Redesigning a minibinder against a recombinase catalytic domain

The target is a resolvase/invertase-type recombinase catalytic domain-containing protein from Lacrimispora.

Target sequence: MKTDNKKSVSRNAWIYCRVASNENNSIEMQRDRLIRFANERGFNIAGISQDIGSGLDFSRKGLAETKKAVCSKNADVVLVFNVSRIGRDTLKTTAYMKELNTLGAEFLSPTDGTIDIDFLEDAISRYYIKELS

Starting binder sequence: QIYSLYPLYFLIYQGLKFLDKMEKIKKKYPKLSKVLDKKIEKTKKQIKEYMDFIENVDEDELEEEAKKMFEKGEKELQKEIKETEEEEKKAKQ

In silico complex, binder last:
Amino acid sequence: MKTDNKKSVSRNAWIYCRVASNENNSIEMQRDRLIRFANERGFNIAGISQDIGSGLDFSRKGLAETKKAVCSKNADVVLVFNVSRIGRDTLKTTAYMKELNTLGAEFLSPTDGTIDIDFLEDAISRYYIKELS
Amino acid sequence: QIYSLYPLYFLIYQGLKFLDKMEKIKKKYPKLSKVLDKKIEKTKKQIKEYMDFIENVDEDELEEEAKKMFEKGEKELQKEIKETEEEEKKAKQ
Repeated sequence: MKTDNKKSVSRNAWIYCRVASNENNSIEMQRDRLIRFANERGFNIAGISQDIGSGLDFSRKGLAETKKAVCSKNADVVLVFNVSRIGRDTLKTTAYMKELNTLGAEFLSPTDGTIDIDFLEDAISRYYIKELS
Repeated sequence: QIYSLYPLYFLIYQGLKFLDKMEKIKKKYPKLSKVLDKKIEKTKKQIKEYMDFIENVDEDELEEEAKKMFEKGEKELQKEIKETEEEEKKAKQ
């Protein structure tokens, strides 16, 4: 029998942080909160990427690093403070998360829990269909 | 407590489902069209307000506004749902 859950069931988490501007050590505070969250959940922290920039810009280097980690199977969980850290463009945010989810990654947040990507996709697509009607 | 925008997506989704329900009730009870058209217009405006907030708010400063918007919106949606159920019940008679 395994000695404990930490040793036998560790998942590989990638931490992603973003702030629009790094005032008052805001990105460090976000990072430290996510490191604590990962440790409490028994995750192995595979890496950390971060961006200082607009949530509307999806060419951010940290997003690309996160995707690379998932593609290479270095991580199967992506930790974000909340969905808004990924982006402010609802269609692009959902598309990014869906792509990584299709590659085997789950998104987890200390404030939002396990992010239900199918729910978000359904809500956003329904909104745009109604808005155009 | 730190509030995210995620609950607002839930509110948008529930509002959209309520719009669909009101259209079905309109088809079944055409005499309710004037009342339900007002509720449909109000609900559409509220849903758009939530989406606009999500896409335009400065995320680094948003938590208190998001909480207020969610709490107010949830109460208003539940009120509109209950009123619509009462109108449908009256129309069955």

All structures and binding outcomes here are computed predictions, not laboratory measurements.

Q: In the starting binder, the first parent, Phe10 on helix 1 rests against target Phe119, while Phe70 on helix 3 makes no lasting target contact. How does the F10Y+F70Y mutant bind compared with the parent?

A: It is predicted to bind about as well, so the parent stays. Binder Tyr10 still meets target Phe119, and Tyr70 remains out of contact. Keeping the aromatic rings probably makes the added hydroxyls easy to accommodate.

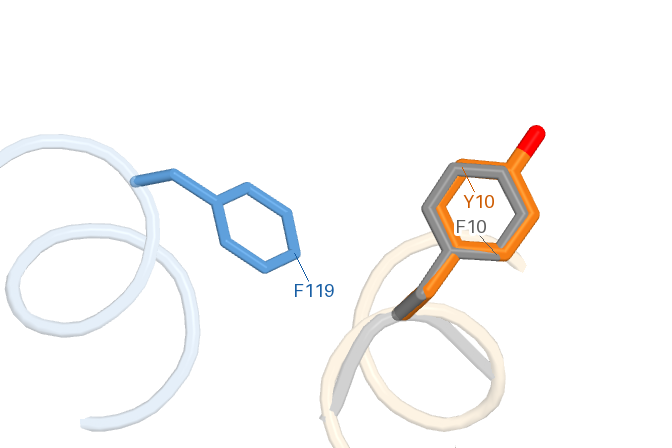
F10Y beside target Phe119, with the old side chain gray, the new one orange and the target residue blue. These views use one predicted model apiece and draw its polar contacts as dashes; the discussion ignores those that don't recur across predictions.

Q: Binder Tyr9, on helix 1, nestles among target Thr90, Phe119, Leu120 and Ile124. Is Y9L likely to gain or lose affinity?

A: It is expected to lose affinity and is set aside. The mutant cannot be placed reliably on the target, so its contacts are unknown. Leucine is hydrophobic, but may lack the reach and flat face to fill this largely nonpolar patch.

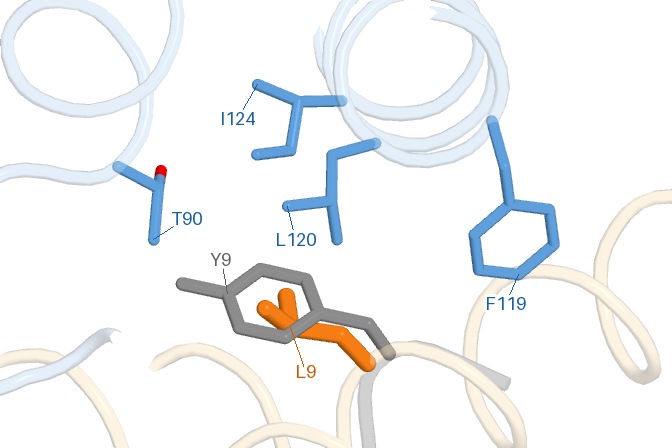
Y9L with target Thr90, Phe119, Leu120 and Ile124.

Q: Binder Leu16 on helix 1 touches target Arg126, Tyr127 and Lys130, and binder Met51 on helix 2 touches target Thr90 and Tyr127. What happens to binding with L16Y+M51I?

A: Predicted binding stays put, and the parent is kept. Tyr16 retains target Arg126 and Tyr127, and Ile51 retains only Tyr127. Binder Tyr6, Tyr9 and Ile12 gain packing, while Tyr13 loses some, along with its hydrogen bond to target Asp122. The gains and losses may cancel.

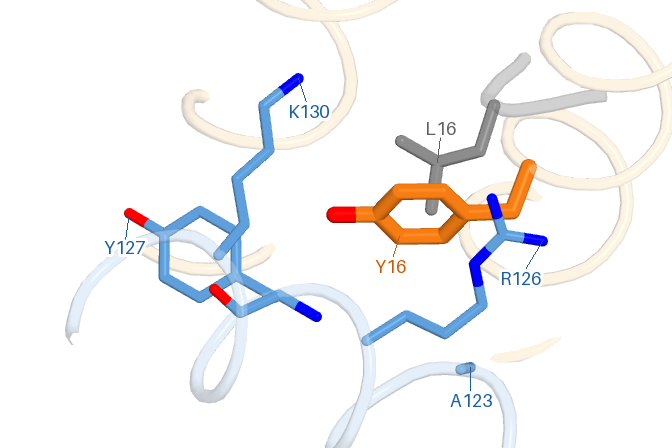
L16Y with target Ala123, Arg126, Tyr127 and Lys130.

Q: Binder Asn56, at the end of helix 2, only grazes target Arg88. Is binding gained or reduced with N56I?

A: Greatly reduced, by prediction, and the change is dropped. No dependable binding arrangement emerges, and so slight a contact does not explain the loss. Asparagine often suits the backbone shapes at helix ends, so a branched isoleucine might distort the turn that follows.

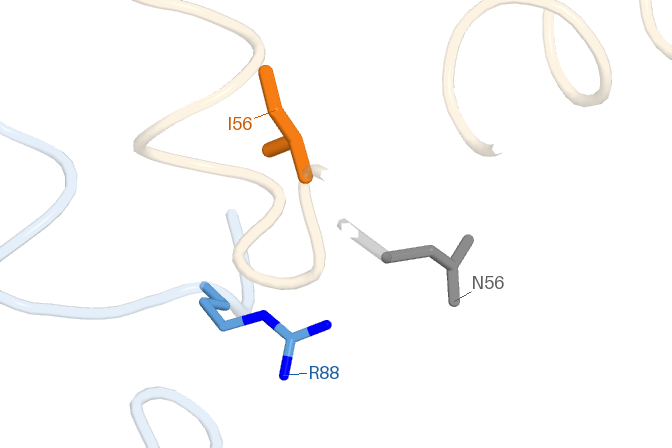
N56I near target Arg88, with the mutant overlaid on the parent's pose.

Q: Binder Tyr13 on helix 1 lies against target Phe119, Asp122, Ala123 and Arg126, hydrogen bonding to Asp122. Binder Glu59, in the loop after helix 2, touches target Ser84 and forms a salt bridge with Arg85. How does Y13M+E59L compare with the parent?

A: It is modelled to bind much as the parent does, and is not adopted. Met13 covers the same target residues without the hydrogen bond, while Leu59 merely brushes target Ser84 and Arg85. Neither polar interaction seems essential in this parent.

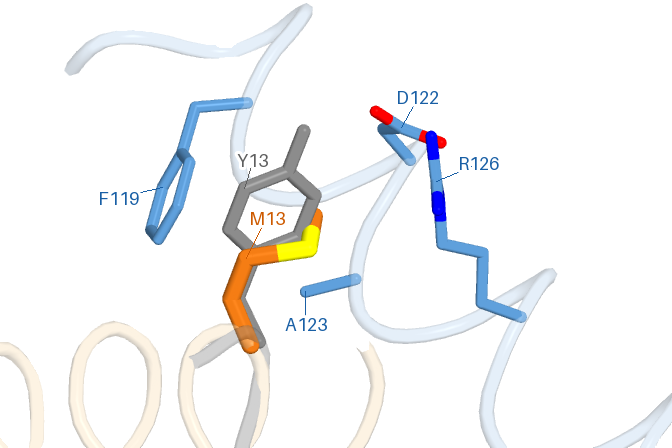
Y13M with target Phe119, Asp122, Ala123 and Arg126.

Q: Binder Tyr9 sits among target Thr90, Phe119, Leu120 and Ile124. Binder Glu55 on helix 2 hydrogen bonds to target Thr90 and Tyr128, and through its backbone to Arg88. Is Y9D+E55Q likely to gain or lose affinity?

A: A large loss is predicted, with no trustworthy placement on the target, so the parent stands. Putting a short, charged aspartate in a nonpolar patch is a plausible cause, consistent with Y9L, but the share due to E55Q cannot be separated.

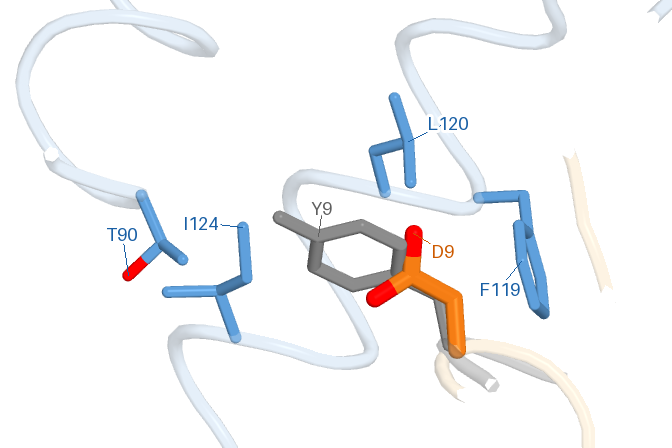
Y9D overlaid on the parent's pose, with target Thr90, Phe119, Leu120 and Ile124.

Q: Binder Val57, in the loop after helix 2, makes a backbone hydrogen bond to target Arg88. What happens to binding with V57G?

A: Predicted binding increases greatly, and this mutant becomes the parent. Gly57 keeps the backbone bond. Binder Glu59 gains a salt bridge with target Arg88 and contact with Ala20, and binder Glu55 gains a hydrogen bond to the backbone of target Thr90. Binder Asp60 loses its salt bridge with target Arg85, and binder Ile2 leaves target Phe81. Glycine allows backbone angles that valine resists, which may let the loop settle more favorably.

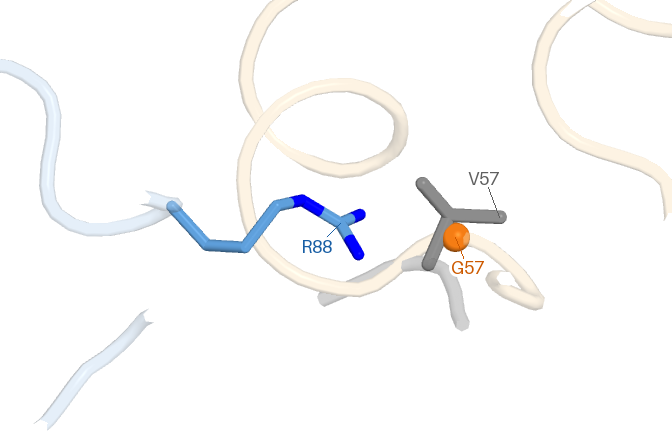
V57G with target Arg88.

Q: On helix 1, binder Leu16 contacts target Arg126, Tyr127 and Lys130, and binder Leu19 also meets that lysine. Is binding gained or reduced with L16S+L19I?

A: Gained, in the prediction, and both changes carry forward. Ser16 keeps target Arg126 and Lys130, and Ile19 keeps Lys130. Binder Ile12 now reaches target Tyr127 and binder Ile47 reaches target Lys130, although binder Tyr9 loses target Phe119. A smaller residue at 16 may let its neighbors approach, but neither change is tested alone.

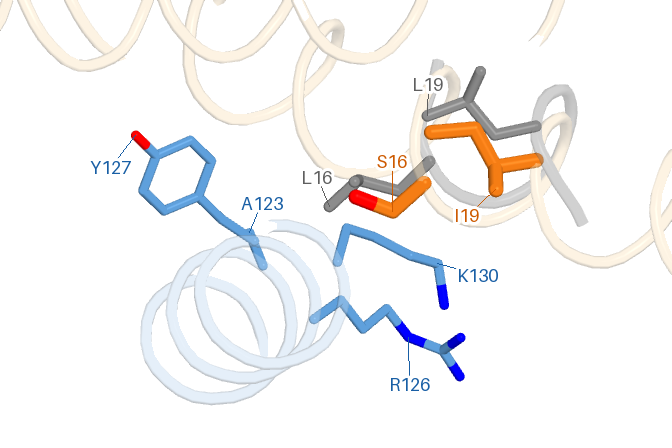
L16S+L19I with target Ala123, Arg126, Tyr127 and Lys130.

Q: Binder Phe10 leans on target Phe119, and binder Met51 on target Thr90 and Tyr127. How does F10Y+M51F bind compared with the parent?

A: Its computed binding is about the same, so the parent remains. Tyr10 keeps its partner, Phe51 adds target Tyr128, and binder Tyr9 adds target Ala123. Extra contacts evidently need not improve predicted binding.

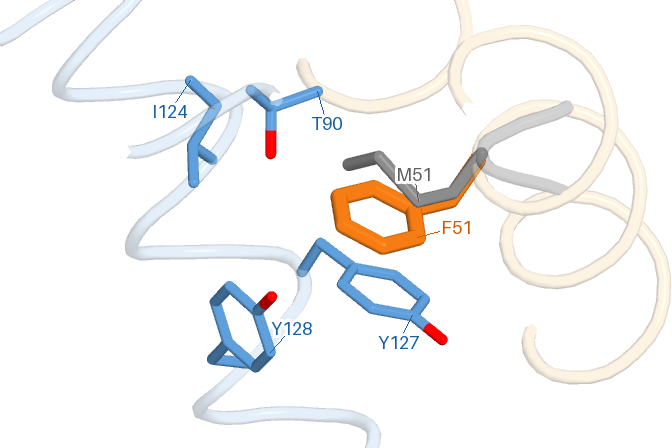
M51F with target Thr90, Ile124, Tyr127 and Tyr128.

Q: Binder Leu5, at the start of helix 1, touches target Ser84, and binder Met51 still touches target Thr90 and Tyr127. Is L5V+M51F likely to gain or lose affinity?

A: It is expected to gain affinity and becomes the parent. Val5 only skims target Val83 and Ser84, while Phe51 spans target Thr90, Ile124, Tyr127 and Tyr128. Binder Tyr6 adds target Val83 and Ile115, and binder Tyr9 regains target Phe119. Since M51F brings no gain alongside F10Y, trimming position 5 may help the aromatic residues seat, though L5V is not tested alone.

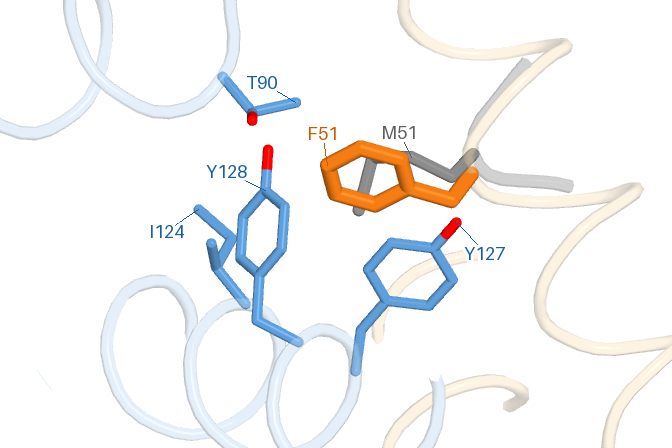
M51F among target Thr90, Ile124, Tyr127 and Tyr128.

Q: Binder Leu62, on helix 3, lies against target Arg88. What happens to binding with L62Q?

A: Predicted binding decreases, so leucine stays. Gln62 has no stable target contact, binder Phe53 loses its backbone hydrogen bond to target Arg88, and binder Phe51 loses target Ile124. New contacts from binder Ile2 and Glu59 apparently do not compensate. Leucine may brace the arginine's nonpolar stem in a way that polar glutamine cannot.

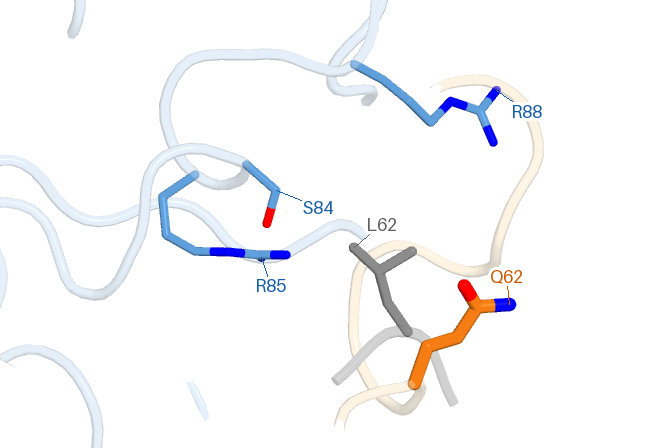
L62Q with target Ser84, Arg85 and Arg88.

Q: Binder Ile12, on helix 1, presses against target Tyr127. Is binding gained or reduced with I12T?

A: Sharply reduced, by prediction, and the parent is retained. The binder shifts, with Thr12 meeting target Ala123 instead. Binder Ser16 and Ile47 both lose target Lys130, and binder Tyr13 loses target Asp122. The smaller, more polar threonine probably cannot provide the packing that holds this region in register.

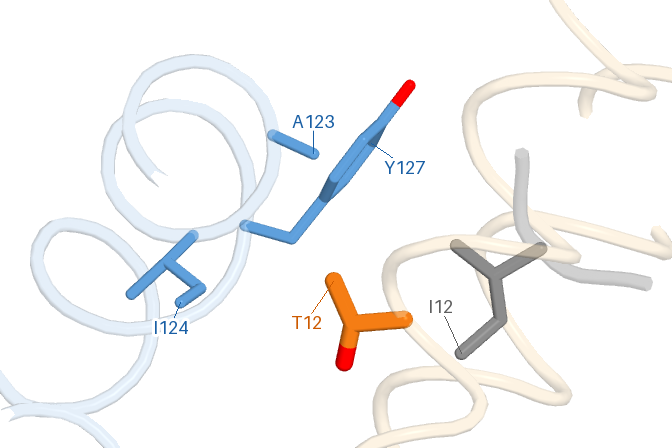
I12T with target Ala123, Ile124 and Tyr127, the parent overlaid on the mutant's pose.

Q: Binder Glu55 touches target Thr90 and hydrogen bonds to its side chain and backbone, while lying near the like charge of target Asp89. How does E55D bind compared with the parent?

A: It is predicted to bind far more weakly, so glutamate stays. Asp55 keeps the hydrogen bonds and adds a backbone bond to target Arg88, but no longer packs against Thr90. Binder Tyr9 gains a hydrogen bond to target Thr90 yet loses Ala123 and Ile124, and binder Tyr6 loses target Phe119. Making the same bonds with a shorter side chain may pull the aromatic residues out of place.

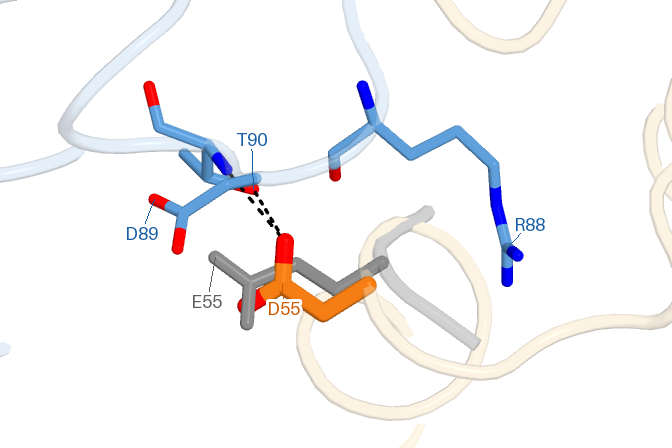
E55D with target Arg88, Asp89 and Thr90.

Q: Binder Tyr9 now contacts target Thr90, Phe119, Leu120, Ala123 and Ile124. Is Y9F likely to gain or lose affinity?

A: It is expected to lose a great deal and is discarded. The binder moves, and Phe9 lies against target Ser84, Gly87, Arg88, Asp89, Thr90, Thr93 and Ile124, with a backbone hydrogen bond to Ser84. Binder Tyr6, Phe51 and Phe53 each lose an interaction. The hydroxyl, also absent from leucine and aspartate, may help position the ring, although the parent shows no hydrogen bond to explain this.

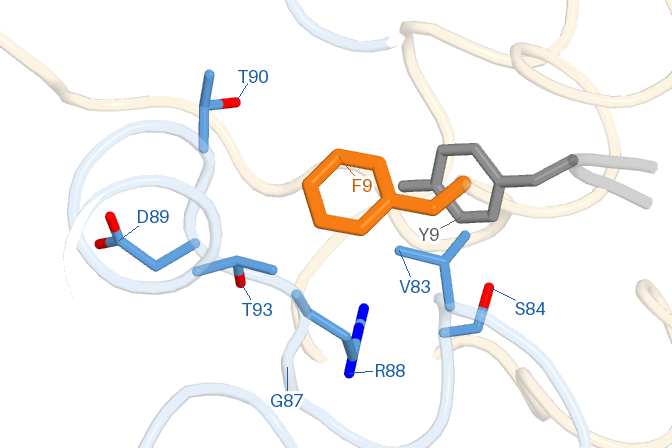
Y9F with target Val83, Ser84, Gly87 to Thr90 and Thr93, the parent overlaid on the mutant's pose.

Q: Binder Tyr13 touches target Phe119, Asp122 and Arg126. Binder Glu59 forms salt bridges with target Arg18, Arg85 and Arg88 and lies against Ala20 and Arg88. What happens to binding with Y13S+E59D?

A: Predicted binding holds steady, and the parent is kept. Ser13 makes only glancing contact, while Asp59 preserves the salt bridges and the contact with target Ala20. A large side chain at 13 seems dispensable, and the shorter acid appears to reach far enough.

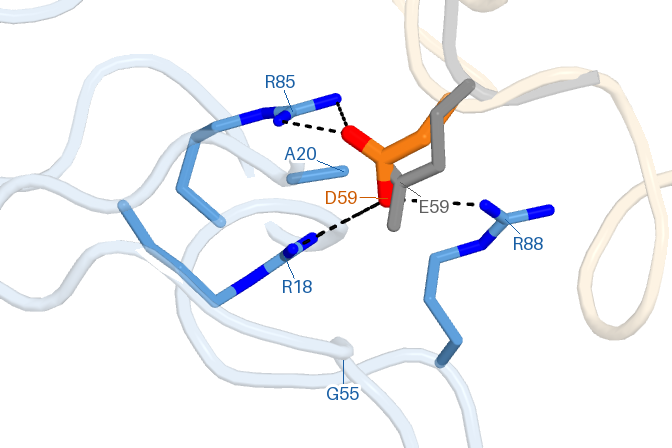
E59D with target Arg18, Ala20, Gly55, Arg85 and Arg88.

Q: Binder Tyr3, in the loop before helix 1, lightly brushes target Asn82 and Thr111. Is binding gained or reduced with Y3S?

A: Neither; predicted binding is essentially unchanged, and the parent stays. Ser3 just grazes target Asn82, suggesting that the ring contributes little at this edge of the interface.

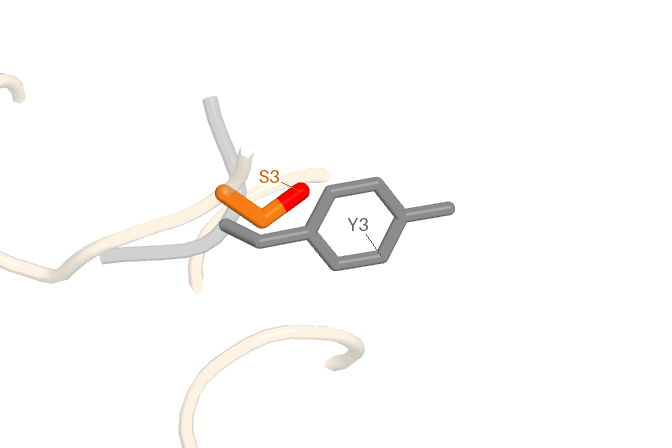
Y3S, with no target residue near enough to be drawn.

The best design overall carries L5V+L16S+L19I+M51F+V57G. It is predicted to bind far better than the starting binder, with a confidently modelled interface.

Final binder sequence: QIYSVYPLYFLIYQGSKFIDKMEKIKKKYPKLSKVLDKKIEKTKKQIKEYFDFIENGDEDELEEEAKKMFEKGEKELQKEIKETEEEEKKAKQ

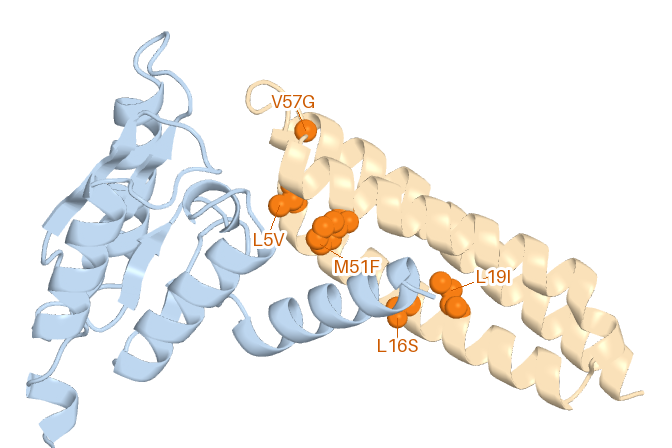
The final complex, with the target pale blue, the binder pale orange and side chains that differ from the start as orange spheres.

The predictions favor aromatic and hydrophobic side chains against the target helix from Phe119 to Tyr128: binder Tyr6, Tyr9, Ile12, Ile47 and Phe51. Position 9 prefers tyrosine over even phenylalanine, and position 12 prefers isoleucine to threonine, while position 51 accepts several nonpolar residues. Beside this patch, binder Asp20 pairs with target Arg126 and Lys130, though it is never varied.

Around target Arg88 and Thr90, the predictions favor glutamate's full length at binder position 55, asparagine at 56, glycine at 57 and nonpolar leucine at 62. An acid at 59 complements the target's arginines, although leucine is tolerated there in the starting binder. Binder positions 3, 10 and 13 are forgiving, and smaller residues at 5 and 16 are favored as parts of paired changes. The changes to avoid are replacing Tyr9, shortening Glu55, putting isoleucine at 56, and making position 12 or 62 polar.